# Nanobody designs against a PIN domain-containing protein

Target, a PIN domain-containing protein from Actinomycetota: MAVKAKTRAFVDSNVIFSGLYSDKGPPGTVLEQAVEGRYTMVVSRQVLDEVVRTVAEKLPGALPLLQTLLLNLPLEVCGDPDTRDVVAWSKIVGEDDAPLAAAAAAAQVDLFVSGDNHFLTAAAAAEKRGLRIVSPTGFLASGY

Starting nanobody, numbered sequentially along its chain: EVQLVESGGGLVQAGGSLRLSCVASGIDLSRKSMAWYRQPPGNERDWVATILFRLIGYADSVKGRFTVSRDNAKNTLYLQMNSLEPEDTATYYCWDFRRGIWGQGTLVTVSS

Co-folded model of the target and the binder:
Amino acid sequence: MAVKAKTRAFVDSNVIFSGLYSDKGPPGTVLEQAVEGRYTMVVSRQVLDEVVRTVAEKLPGALPLLQTLLLNLPLEVCGDPDTRDVVAWSKIVGEDDAPLAAAAAAAQVDLFVSGDNHFLTAAAAAEKRGLRIVSPTGFLASGY
Amino acid sequence: EVQLVESGGGLVQAGGSLRLSCVASGIDLSRKSMAWYRQPPGNERDWVATILFRLIGYADSVKGRFTVSRDNAKNTLYLQMNSLEPEDTATYYCWDFRRGIWGQGTLVTVSS
């Protein structure tokens, strides 16, 4: 029996943080579905560093929660983006967001999940470059 | 109003077992991210275990000896503690990270 490849979705650090912070709402459901094996969660080193730093600064009591998630969830950690790709993506999502977009594009993910308005505003332009950007609500509604 | 009440502590000899309970009222534990912490006498609270969705994480010092479970019908979180050692002596607390709510604690004393 042929098995359809699981959706690979790049998940932004703010989605992970929001999912740990609130026990309701779309970000939490995005995390829960990854735990259930419904899709492959892809992150870059930058996402991991950002989420660890943000939890340590804003919600240090949740560090064991984050540890439990990261150690027990089979994450795909994609490579750092190429400098030329970052420059190209800066024209679409801006300099600050370009490394994440470039990393996700190079990893050839099916979707990029972010609650950040900077990414969402750029979704149409990003799609022309092969990166489908969706909100957590849009991700869940898509069915993948 | 939200309350967390721990119970099941007591005096036990090394190598023994205890099962701690954390009963919640005012919140539904069924989907909550919860943790067990312990505070040894004269020390800071240390993380023991976390339950997150269906994932469970343990501190290295208790892994293989302690087991967390949840009974949604009773709105109760459990900590089964086996192969207890004197260093496990502490007041044990359940914790809700998002609300910053601690239980009252239950004392576990492990004698040699």

All structures and outcomes here come from computed predictions, not from measurements.

## Design 1

Q: The starting nanobody is the first reference. Its CDR1 Lys32 forms a salt bridge with target Asp23. Does arginine in place of Lys32 make a better or worse predicted binder?

A: Neither; it stays comparable. Arginine keeps the bridge, probably because either positive side chain suits the aspartate.

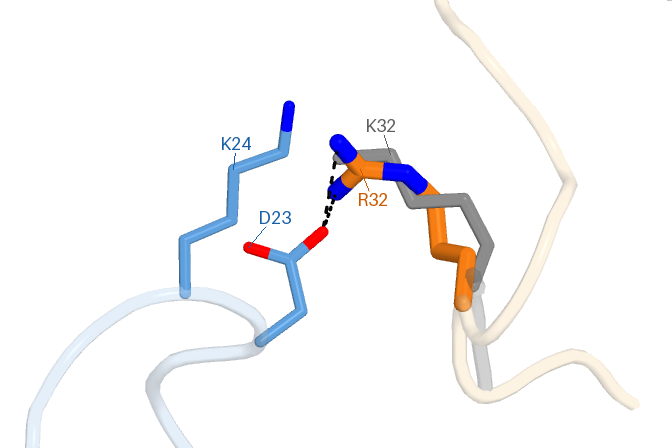
Arginine (orange) in place of Lys32 (gray), with target Asp23 and Lys24 (blue). The close-ups each come from a single predicted structure, whose polar contacts are dashed; only those that persist from model to model count as bonds in the text.

## Design 2

Q: CDR2 Leu55 rests against target Val35, Leu69 and Asn72. Predicted gain, loss or no change from glycine in place of Leu55?

A: A large loss, with no reliable binding arrangement. Glycine likely leaves this mostly hydrophobic patch uncovered and loosens the loop.

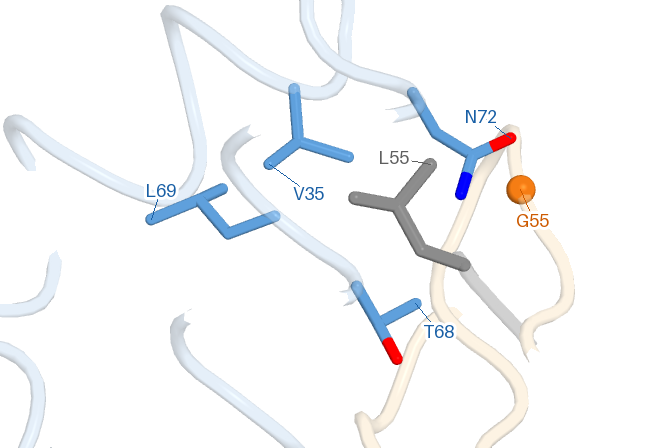
Glycine at 55, with target Val35, Leu69 and Asn72.

## Design 3

Q: Binder Lys32 pairs with target Asp23, Phe53 covers target Leu31, Glu32 and Val35, and Arg54 hydrogen-bonds to Val35's backbone. Could arginine, tyrosine and lysine in their respective places tighten the predicted hold?

A: No, it stays similar. Tyr53 adds a hydrogen bond to target Gly28's backbone, but Lys54 loses arginine's bond and Arg32 only grazes Asp23. These changes may cancel.

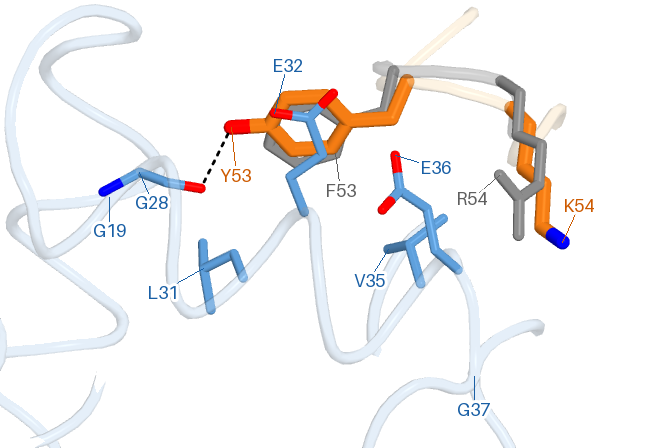
Tyr53 and Lys54, with target Gly28, Leu31, Glu32 and Val35.

## Design 4

Q: In CDR2, Phe53 and Leu55 share target Val35, while Gly57 brushes target Thr68. Would alanine, threonine and histidine in their respective places strengthen the modelled grip?

A: No, it weakens greatly, and no dependable pose emerges. Shrinking both hydrophobic side chains is a plausible cause, though His57 may contribute.

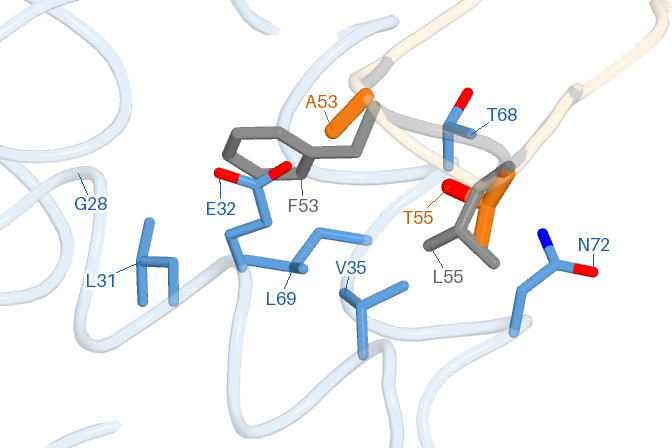
Ala53 and Thr55 overlaid on the reference pose, with target Leu31, Val35 and Leu69.

## Design 5

Q: Binder Phe53 and Leu55 cover the target surface around Val35. Is the predicted interaction reinforced by tryptophan in place of Phe53 and isoleucine in place of Leu55?

A: No, it is likely left as is. Trp53 additionally reaches target Gly28, and Ile55 trades target Leu69 for Thr68. Similar hydrophobic coverage seems to suffice.

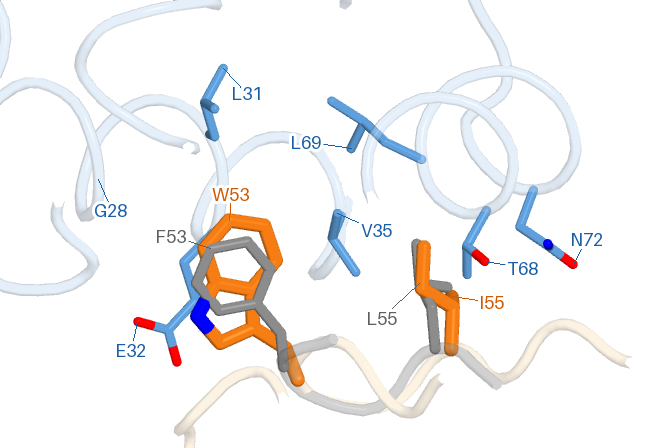
Trp53 and Ile55, with target Gly28, Val35, Thr68 and Asn72.

## Design 6

Q: Binder Leu52 touches target Leu65 and Leu69, Phe53 lies against the helix bearing Glu32, and Gly57 skims Thr68. Do phenylalanine, asparagine and aspartate in their respective places strengthen, weaken or preserve predicted binding?

A: They preserve it. Phe52 extends to target Val35, Asn53 hydrogen-bonds to Glu32 and Glu36, and Asp57 to Gln67. Binder Arg31 switches its salt bridge from Glu32 to Glu36. The new contacts may offset the ring lost at 53.

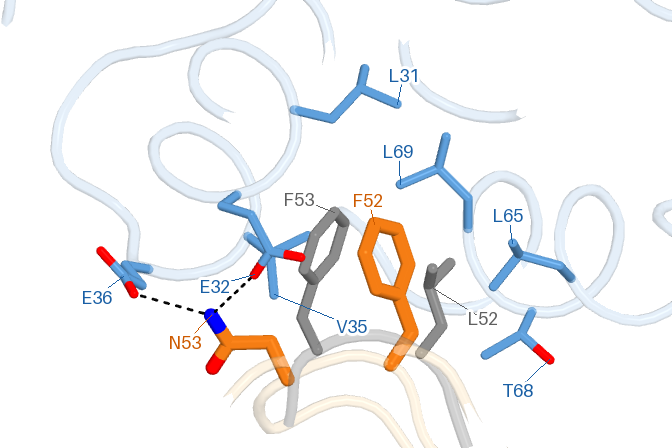
Phe52 and Asn53, with target Glu32, Val35, Glu36 and Leu65.

## Design 7

Q: Binder Arg31 forms a salt bridge with target Glu32, Thr50 touches Leu65, and Leu55 meets Val35 and Leu69. Is the predicted binder better or worse with tyrosine in place of Arg31 and isoleucine in place of both Thr50 and Leu55?

A: Worse. Ile50 adds target Pro64 and Ile55 adds Thr68, but Tyr31 lies against Lys24 with no salt bridge. Binder Arg98 also loses its hold on Asp23 and Leu20's backbone. The lost polar contacts may outweigh the added packing.

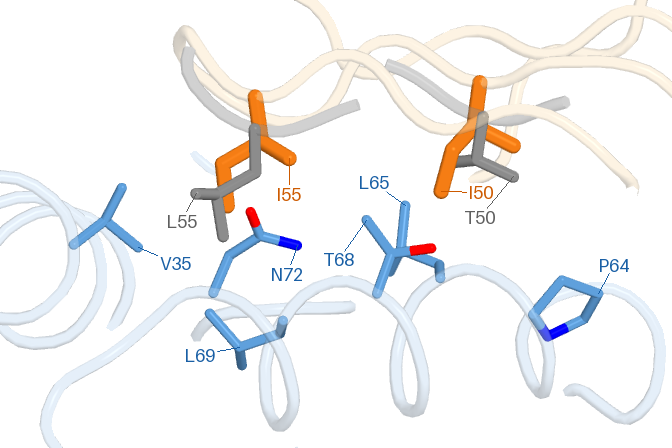
Ile50 and Ile55, with target Val35, Pro64, Leu65 and Thr68.

## Design 8

Q: Binder Thr50 touches target Leu65, and Arg54 bonds to Val35's backbone. Predicted gain, loss or no change from tryptophan in place of Thr50 and serine in place of Arg54?

A: A large loss, leaving the pose uncertain. Tryptophan may be too bulky beside Leu65, although serine's share is not isolated.

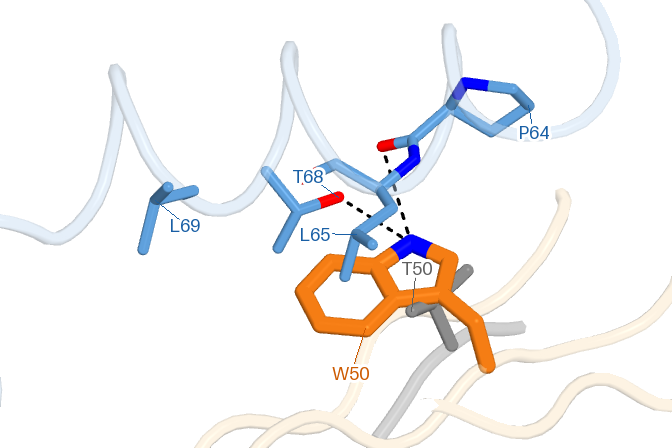
Trp50, with target Pro64, Leu65 and Thr68.

## Design 9

Q: CDR1 Asp28 has no consistent target contact. Could isoleucine in place of Asp28 tighten the predicted hold?

A: Yes, and this becomes the reference. Ile28 makes no lasting contact either, and binder Arg98 loses its contacts with target Leu20 and Tyr21. The contacts do not explain the gain.

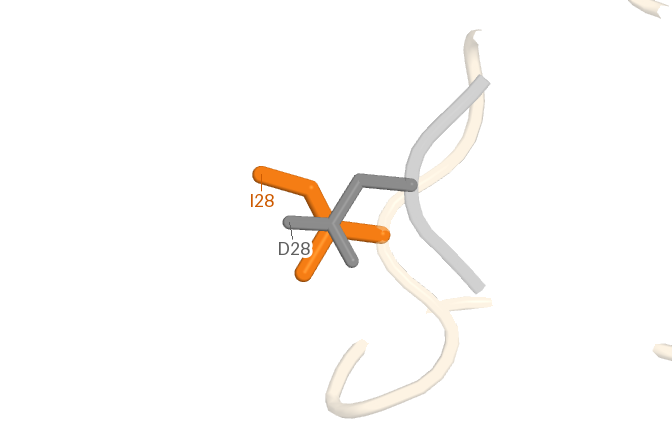
Ile28 with the earlier binder overlaid, and no target residue close enough to draw.

## Design 10

Q: CDR1 Ser33 touches target Leu65, and CDR3 Arg98 now forms a salt bridge with target Asp23. Would leucine in place of Ser33 and isoleucine in place of Arg98 strengthen the modelled grip?

A: No, it weakens sharply, with no trustworthy pose. Crowding at 33 or the missing charge at 98 could be responsible.

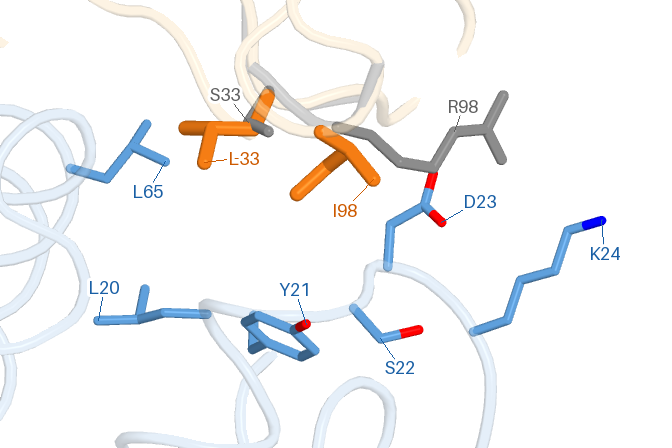
Leu33 and Ile98 overlaid on the reference pose, with target Tyr21, Asp23 and Leu65.

## Design 11

Q: Binder Lys32 and Arg98 both pair with target Asp23, while CDR2 Ile56 grazes Thr68 and Asn72. Is the predicted interaction reinforced by arginine in place of Lys32, glutamine in place of Ile56 and isoleucine in place of Arg98?

A: No, it is likely unchanged. Arg32 keeps its bridge, Gln56 stays peripheral, and Ile98 settles against target Tyr21 and Asp23. Position 98 apparently can do without a charge.

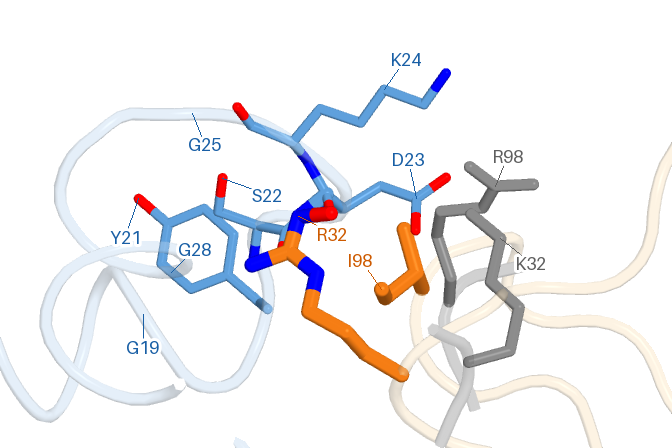
Arg32 and Ile98, with target Tyr21 and Asp23.

## Design 12

Q: Binder Ser33 meets target Leu65, Arg98 pairs with Asp23, and CDR3 Gly100 has no regular partner. Do leucine, isoleucine and asparagine in their respective places strengthen, weaken or preserve predicted binding?

A: They weaken it greatly, and no clear pose forms. Since design 11 tolerates Ile98, suspicion falls on Leu33, shared with design 10.

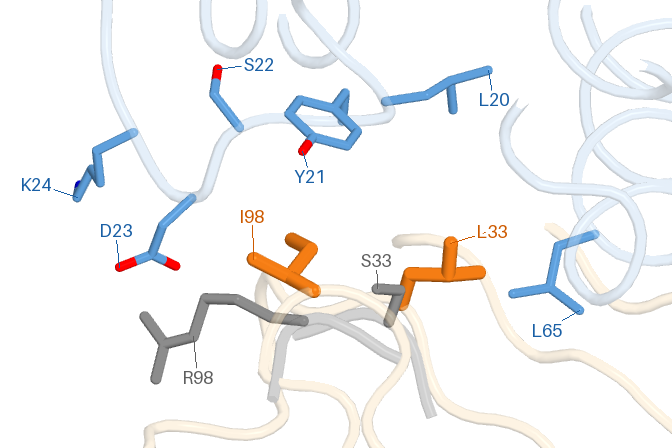
Leu33 and Ile98, with target Tyr21, Asp23 and Leu65.

## Design 13

Q: Binder Ser33, Arg54 and Arg98 contact target Leu65, Val35 and Asp23, respectively. Do leucine, threonine and isoleucine in their places make a better or worse predicted binder?

A: A far worse one, without a credible pose. Leu33 again seems the likeliest cause, though it is not isolated here.

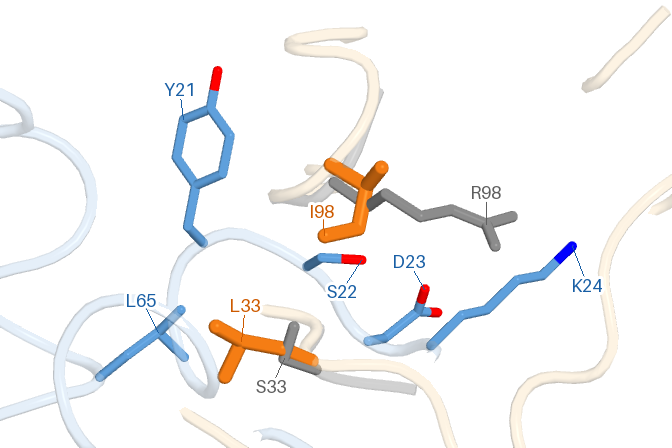
Leu33 and Ile98 overlaid on the reference pose, with target Asp23 and Leu65.

## Design 14

Q: Binder Lys32 pairs with target Asp23, and Ile56 lightly touches Thr68 and Asn72. Predicted gain, loss or no change from arginine in place of Lys32 and glutamine in place of Ile56?

A: A gain, and both mutations join the reference. Gln56 makes a backbone hydrogen bond with target Asn72, and binder Arg31 bonds to Asp23's backbone. These may compensate for Arg32 losing the salt bridge and approaching the like-charged target Lys24. Neither mutation can be credited alone.

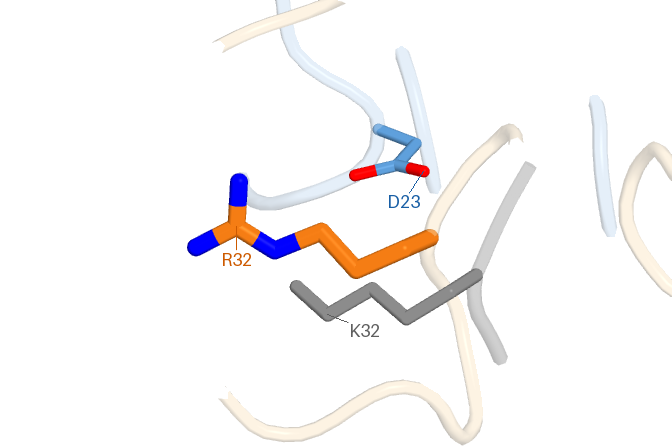
Arg32, with target Asp23.

## Design 15

Q: Binder Arg54 bonds to target Val35's backbone, CDR3 Phe97 contacts Tyr21, Leu59, Gly61, Ala62 and Leu65, and Arg98 now only skims Tyr21 and Ser22. Could threonine, tyrosine and isoleucine in their respective places tighten the predicted hold?

A: Yes, and all three enter the reference. Thr54 hardly reaches Val35, Tyr97 keeps Ala62 and Leu65, and Ile98 nestles against Tyr21 and Asp23. Closer packing at 98 may help, but the contributions cannot be separated.

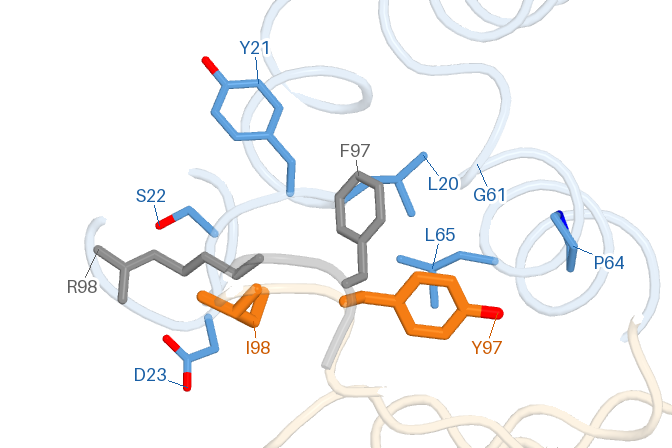
Tyr97 and Ile98, with target Tyr21, Asp23 and Leu65.

## Design 16

Q: Binder Ser33 still touches target Leu65. Would leucine in place of Ser33 strengthen the modelled grip?

A: No, it weakens severely, and the pose becomes unreliable. This mutation suffices alone, which suggests it also drives the losses in designs 10, 12 and 13. There is probably too little room for leucine.

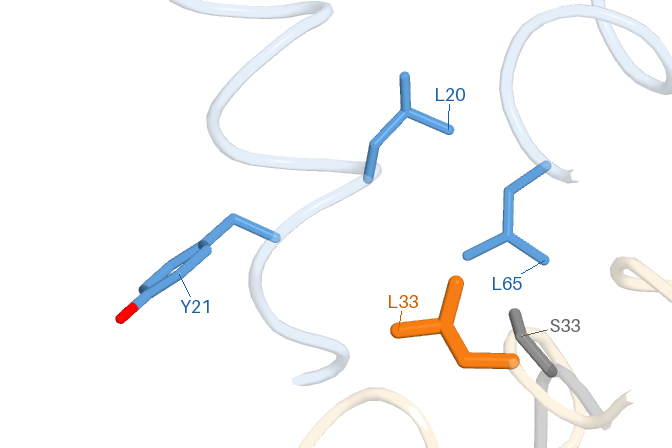
Leu33, with target Leu20, Tyr21 and Leu65.

## What this target wants

Design 15 is the best overall, with a confidently modelled interface and far better predicted binding than the start. It carries Ile28, Arg32, Thr54, Gln56, Tyr97 and Ile98.

Its sequence: EVQLVESGGGLVQAGGSLRLSCVASGIILSRRSMAWYRQPPGNERDWVATILFTLQGYADSVKGRFTVSRDNAKNTLYLQMNSLEPEDTATYYCWDYIRGIWGQGTLVTVSS

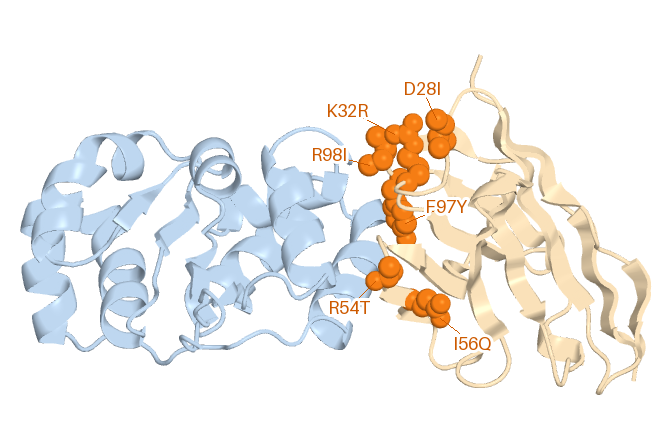
The final complex, with the target pale blue, the binder pale orange and mutated side chains as orange spheres.

The predictions favor hydrophobic coverage of the target's helices. Binder Trp47, Leu52 and an aromatic residue at 97 cover the region around target Pro64 and Leu65. Phe53 and Leu55 cover Val35 and its neighbors. Position 55 appears to need a side chain like leucine or isoleucine, while 53 accepts other aromatics, or asparagine alongside other mutations.

At the edges, they favor positive residues at binder 31 and 32, which form salt bridges with target Glu32 and Asp23 in the final model. Gln56 supplies a backbone hydrogen bond with target Asn72, and Ile98 fits against Tyr21. Isoleucine is preferred to aspartate at 28 despite making no steady contact.

They favor keeping binder Ser33 and Thr50 small beside target Leu65. Avoid leucine at 33 and glycine at 55, each very costly alone in the predictions, and be wary of tryptophan at 50 or tyrosine at 31, which appear only in combinations predicted to bind worse.